The target is a putative nucleotidyltransferase from Archaea.

Target sequence: MRRLKNPERIPYWAEIQRYVQDIVRALNPKLIILHGSIARGTFGIGSDVDLFIVAESLPKNPNERLKLLYSLDRTRAPLDPKAYTPTEVLKMLRKGHPLIMDALEDGIVIHADESYLRELMKTFQSAKRKYRRFDRGWIRVEG

Starting binder: DPEELIRAFEEILEEFEDYISEFERREYAQVFEELLSSGDEEVRRRAKRALERYERGPKTYRSFERLAKALRRIQKEKLKSQ

Co-folded model of the target and the binder:
Amino acid sequence: MRRLKNPERIPYWAEIQRYVQDIVRALNPKLIILHGSIARGTFGIGSDVDLFIVAESLPKNPNERLKLLYSLDRTRAPLDPKAYTPTEVLKMLRKGHPLIMDALEDGIVIHADESYLRELMKTFQSAKRKYRRFDRGWIRVEG
Amino acid sequence: DPEELIRAFEEILEEFEDYISEFERREYAQVFEELLSSGDEEVRRRAKRALERYERGPKTYRSFERLAKALRRIQKEKLKSQ
Repeated sequence: MRRLKNPERIPYWAEIQRYVQDIVRALNPKLIILHGSIARGTFGIGSDVDLFIVAESLPKNPNERLKLLYSLDRTRAPLDPKAYTPTEVLKMLRKGHPLIMDALEDGIVIHADESYLRELMKTFQSAKRKYRRFDRGWIRVEG
Repeated sequence: DPEELIRAFEEILEEFEDYISEFERREYAQVFEELLSSGDEEVRRRAKRALERYERGPKTYRSFERLAKALRRIQKEKLKSQ
């Protein structure tokens, strides 16, 4: 997981900033991570802007949550936001969920409650050890 | 044959249940069902093609992730056009 450097090199950075401002205002999130191909520097034409969001107050119904996230997007960028509660994130980590494991490994932190992030990273390191030892075929050369 | 497609997708979600959250499983199921029941024939066709593409390729988490992302993209376009 990386801290933000040279933001001018990130595709759609102005749009990402606008969206993050709207998300912070509406949801007061604990964490926003840019992940996926853009964070890895492997993006091409047609790549989405993958955002992983942690917030306490989210609709429990998936369709309502999706509508909320898209209603806050006033940009023309190909944003793909996903939002989870802290409890949902802990469950994802316990399962070795690829989305959160990849986001915490390769992602760029855009917004964070630093106390929350610190505790989350401790949990991530513990989960990461369990899955590496459990499945040796999960560690790939391309990793 | 929308019910057959829904059943096929549910089997895919079950295959990957250890790699997705309960919330995500419900989300993906709702998205696919809504796309298949859309009044817009093009939306229905795109959803079917996404599933068919997955079924013809490797059955990996990466392939599943592409399917899920394709379905979410169709849903996003549908919701933003309303």

Every structure and binding outcome here is computed, and none has been measured.

Q: Which better describes the E24W variant: a stronger predicted binder than the parent sequence, or a weaker one?

A: A far weaker one. E24, in the binder's second helix, hydrogen-bonds to the target's Y84 and H97 and rests against both. With tryptophan, the complex cannot be modelled reliably. The bulky ring probably cannot replace those bonds.

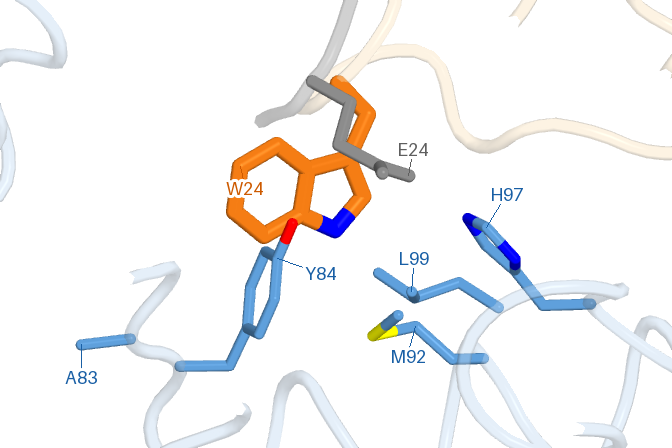
E24W laid onto the parent's pose near target Y84 and H97, with the old side chain gray, the new one orange and target residues blue. These views use one predicted model apiece and draw its polar contacts as dashes; the text follows the consensus of the predictions, so the two can differ.

Q: So if I introduce F23W and R72W, does predicted binding go down?

A: Yes, sharply. F23, in helix 2, lies against target P62, R65 and Y84, while R72, in helix 4, forms a salt bridge with target D80. The variant has no dependable binding position, and either tryptophan could be responsible.

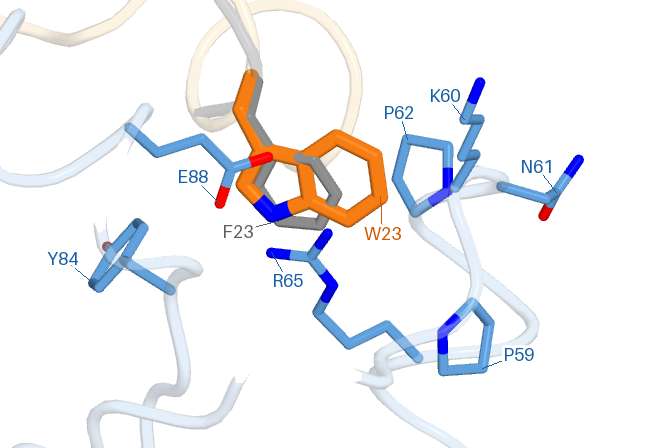
F23W near target P62, R65 and Y84.

Q: May I ask whether D18E with Q75D is bad news for predicted binding?

A: Yes, it is. Position 18, in helix 1, only grazes target K95 either way. Position 75, in helix 4, goes from brushing target N63 and L66 to brushing L66 and Y70. Such faint contacts explain little.

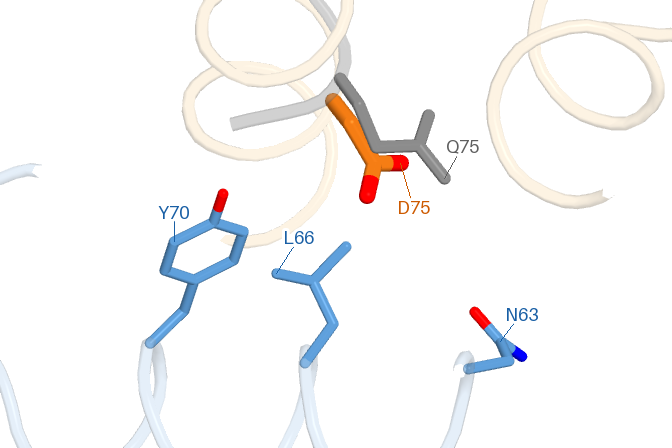
Q75D near target N63, L66 and Y70.

Q: Is the Y28E variant predicted to bind more strongly or more weakly?

A: Much more weakly. Y28 hardly reaches target K82, yet glutamate leaves the binder's placement uncertain. The contacts do not account for this; perhaps the ring supports helix 2 within the binder's own fold.

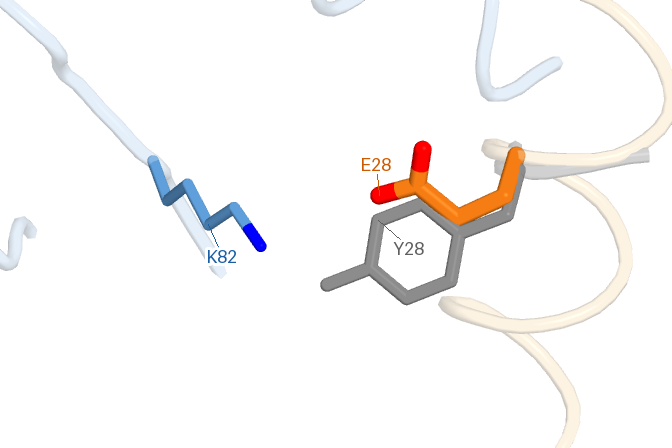
Y28E near target K82.

Q: If I introduce E34I, does predicted binding drop?

A: No, it goes up. In helix 2, a glutamate that skims target N63 becomes an isoleucine that sits against it. Binder Q75 gains a hydrogen bond to N63, and both Q75 and L79 meet target L66, suggesting a snugger fit. E34I joins the parent sequence.

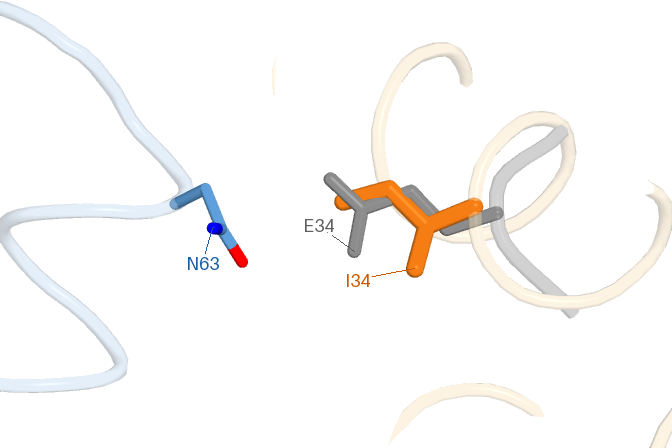
E34I beside target N63.

Q: Is D18E on its own bad news for modelled binding?

A: Neither good nor bad. The longer acid still only grazes target K95. This points to Q75D as the earlier problem, perhaps by placing a charge near the target's hydrophobic L66, although the parent sequence has since changed.

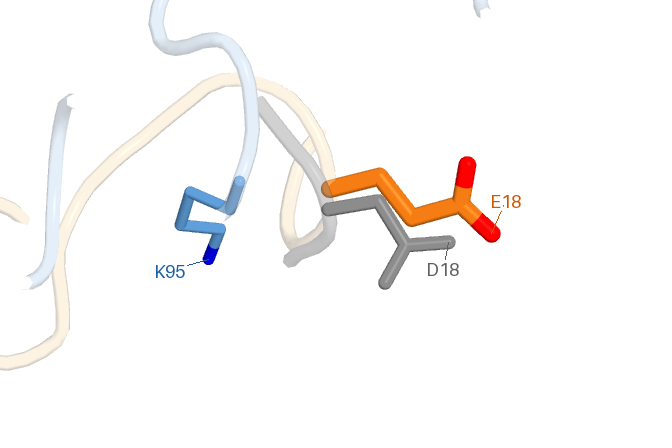
D18E near target K95.

Q: Which describes R72Y: a stronger predicted binder, or a weaker one?

A: A far weaker one. Arginine bridges to target D80 and hydrogen-bonds to the backbone of P81. Tyrosine lies against target L66 and K82 but makes neither bond, and binder Q75 and L79 lose their hold on L66. The positive charge seems valuable, even with K82 nearby.

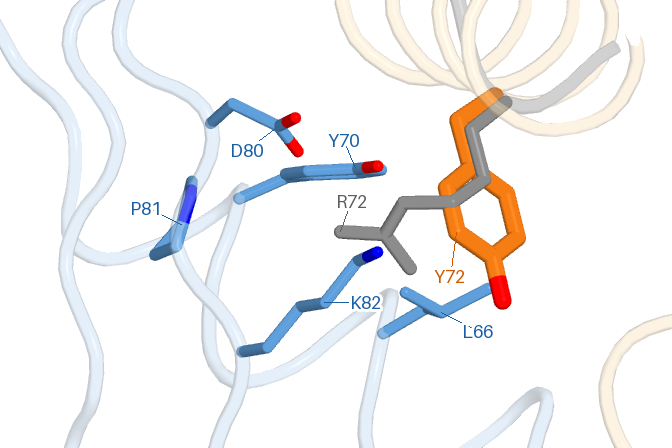
R72Y among target L66, D80, P81 and K82.

Q: So if I make E27I, does predicted binding go down?

A: Yes, steeply. E27, in helix 2, leans on target P62, and with isoleucine no reliable arrangement emerges. A side chain that branches close to the backbone and cannot hydrogen-bond may fit poorly here.

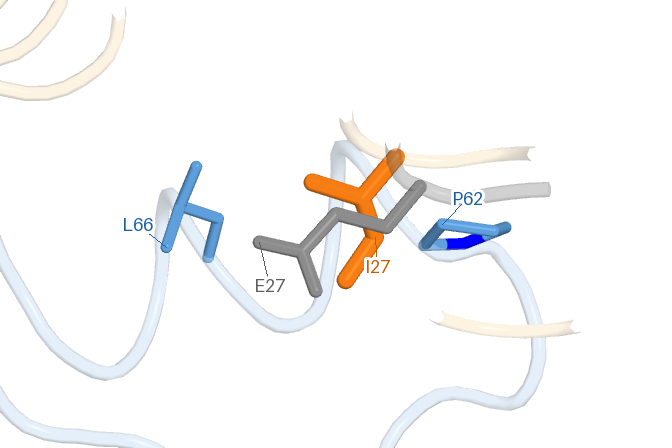
E27I near target P62 and L66.

Q: Is E27Q, at the same position, bad news for predicted binding?

A: No, it's good news. Glutamine keeps the contact with target P62, reaches L66 and hydrogen-bonds to P62's backbone. Its amide can donate to a carbonyl, as neither charged glutamate nor isoleucine can, which probably outweighs the backbone bonds lost by binder R26 and R72. E27Q is carried forward.

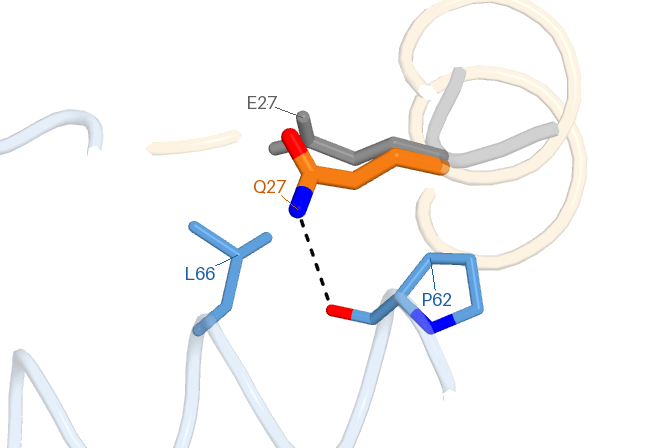
E27Q beside target P62 and L66.

Q: Is R26K a stronger predicted binder, or a weaker one?

A: Neither; it is about equivalent. This helix 2 arginine now only skims target K60 and P62, and lysine skims P62. The charge is preserved, with little contact at stake.

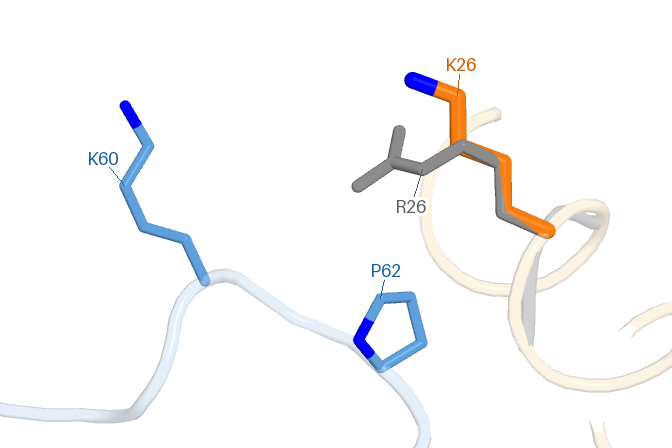
R26K near target K60 and P62.

Q: If I introduce L79S, does predicted binding fall?

A: Yes, it drops. L79, in helix 4, nestles against target K67 and Y70, whereas serine scarcely reaches Y70. The small polar side chain likely leaves their nonpolar surfaces uncovered.

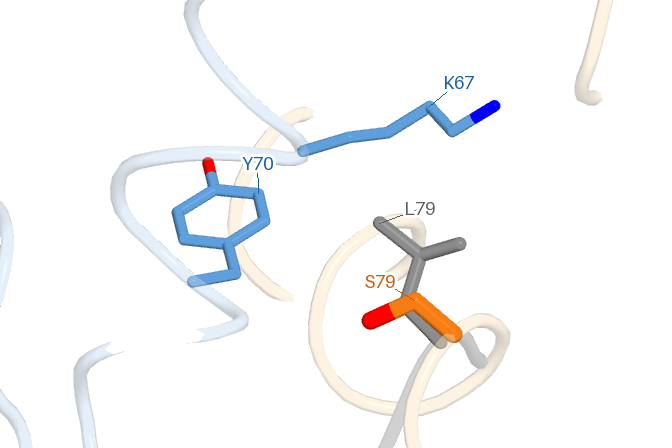
L79S near target K67 and Y70.

Q: Might Q75M be bad news for modelled binding?

A: It is neither good nor bad. Methionine gives up glutamine's hydrogen bond to target N63 and merely brushes that residue. Apparently this bond is dispensable.

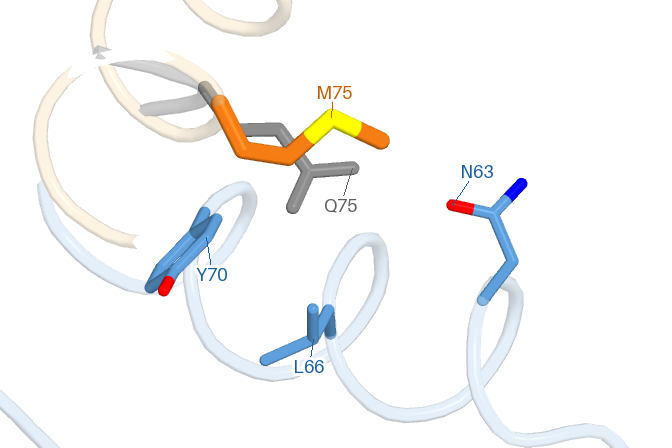
Q75M near target N63, L66 and Y70.

Q: Does E17W give a stronger predicted binder, or a weaker one?

A: A weaker one. This helix 1 residue bonds to target K95 through its backbone, and still does as tryptophan. Binder K80 even gains a salt bridge to target D73, so the contacts leave the decline unexplained.

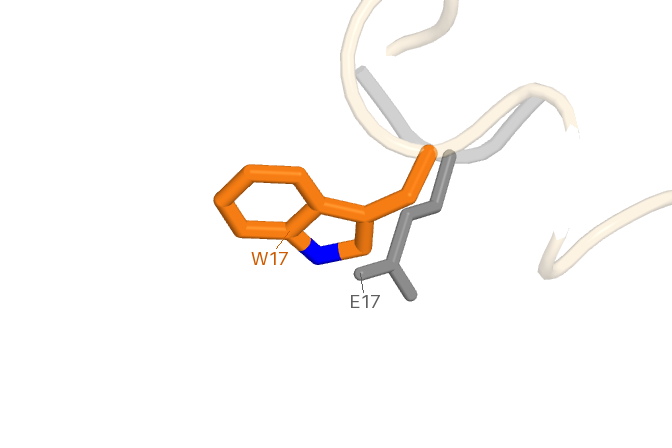
E17W, with no target residue close enough to draw.

Q: So with K76L, does predicted binding go down?

A: Yes, by a lot. In helix 4, K76 lies along target Y70, forms a salt bridge with D73 and hydrogen-bonds to the target's backbone at L79. Leucine touches target L66 and Y70 but has no charged tip, and the added nonpolar contact seems poor compensation.

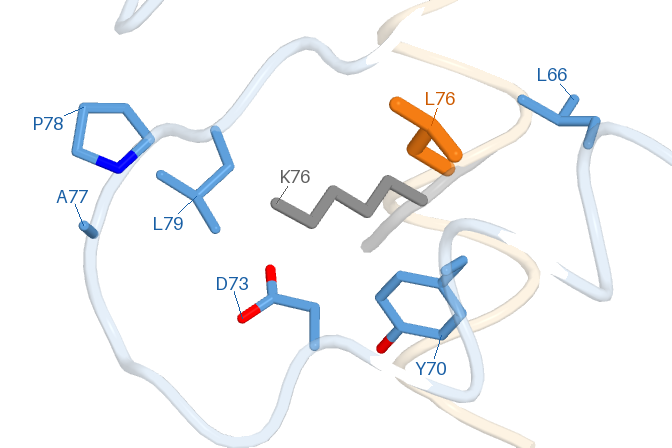
K76L among target L66, Y70, D73 and L79.

Q: May I ask whether S21T with Q75Y is bad news for predicted binding?

A: No, it's good news. Loop residue 21 only skirts target M92, K95 and H97, before and after. Y75 retains the hydrogen bond to target N63 and adds contact with L66 and K67, while binder R72 meets L66 and I34 slips off N63. The ring is the likelier cause, but neither mutation is tested alone. Both enter the parent sequence.

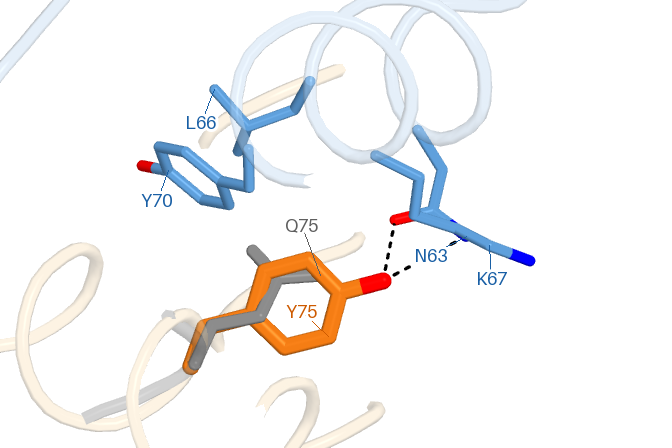
Q75Y among target N63, L66, K67 and Y70.

Q: Do F23L and R26K together make a stronger predicted binder, or a weaker one?

A: Neither; it is about the same. L23 keeps phenylalanine's contact with target P62 but loses R65, and K26 touches P62 more lightly than arginine. Binder T21 settles against target M92. An aromatic ring appears optional at 23.

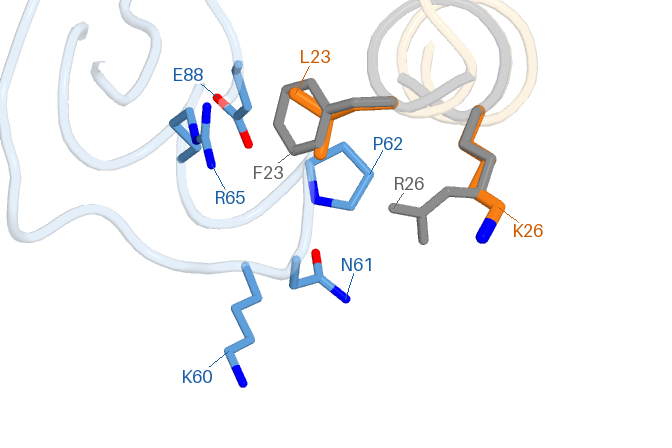
F23L and R26K near target K60, P62 and R65.

Q: If I introduce Q30N, does predicted binding drop?

A: No, it holds steady. Q30, in helix 2, hydrogen-bonds to the backbone of target N63, while the shorter asparagine just grazes P62 and N63. That bond seems to contribute little.

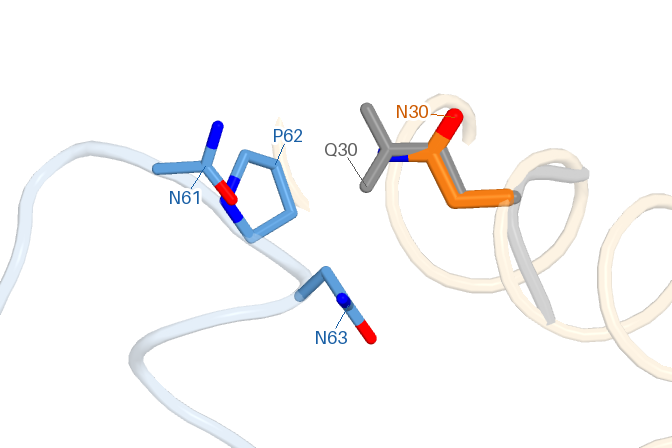
Q30N near target P62 and N63.

Q: Is E24R with L79V bad news for predicted binding?

A: Yes, very bad. R24 abandons target Y84 and H97 for a salt bridge with D80, close to the like-charged K82. V79 touches target K67, as leucine does, plus Y70 and S71. Binder E17 and I20 lose their backbone bonds to target K95. Given E24W, losing the glutamate is the main suspect, though valine may contribute.

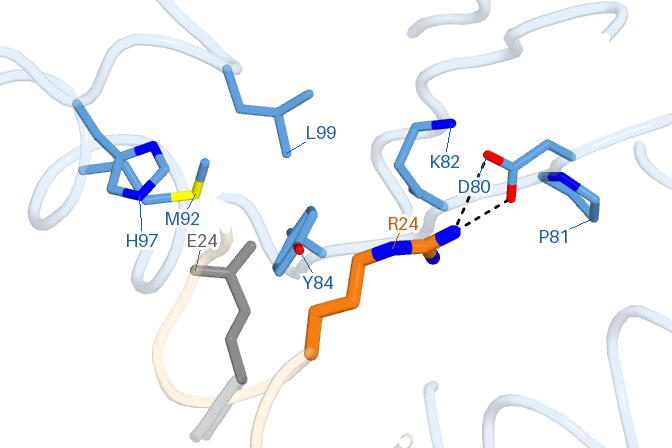
E24R among target D80, K82, Y84 and H97.

The best design carries S21T, E27Q, E34I and Q75Y. It is predicted to bind far better than the start, with a confidently modelled interface.

Final binder: DPEELIRAFEEILEEFEDYITEFERRQYAQVFEILLSSGDEEVRRRAKRALERYERGPKTYRSFERLAKALRRIYKEKLKSQ

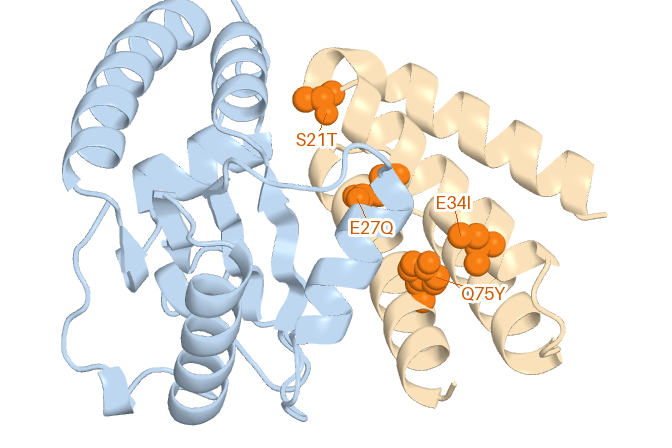
The final complex, with the target pale blue, the binder pale orange and the side chains that differ from the start as orange spheres.

So what does this target want? On the binder's helix 2, the predictions favor glutamate at 24 for target Y84 and H97, glutamine at 27 for the backbone of target P62, and a moderately sized hydrophobic residue at 23. Isoleucine is preferred to glutamate at 34, and Y28 and E17 are best retained, although their contacts do not show why.

On helix 4, they favor positive charge facing the target's acids: R72 for D80 and K76 for D73. Binder K69 and R73, never varied, add salt bridges around target D48. Leucine at 79 and probably tyrosine at 75 suit the target surface around L66 and K67.

Positions 18, 26 and 30 tolerate conservative mutations. The predictions argue against replacing the charged residues at 24, 72 or 76 with aromatic or hydrophobic ones, and against isoleucine at 27, serine at 79 and probably an acid at 75.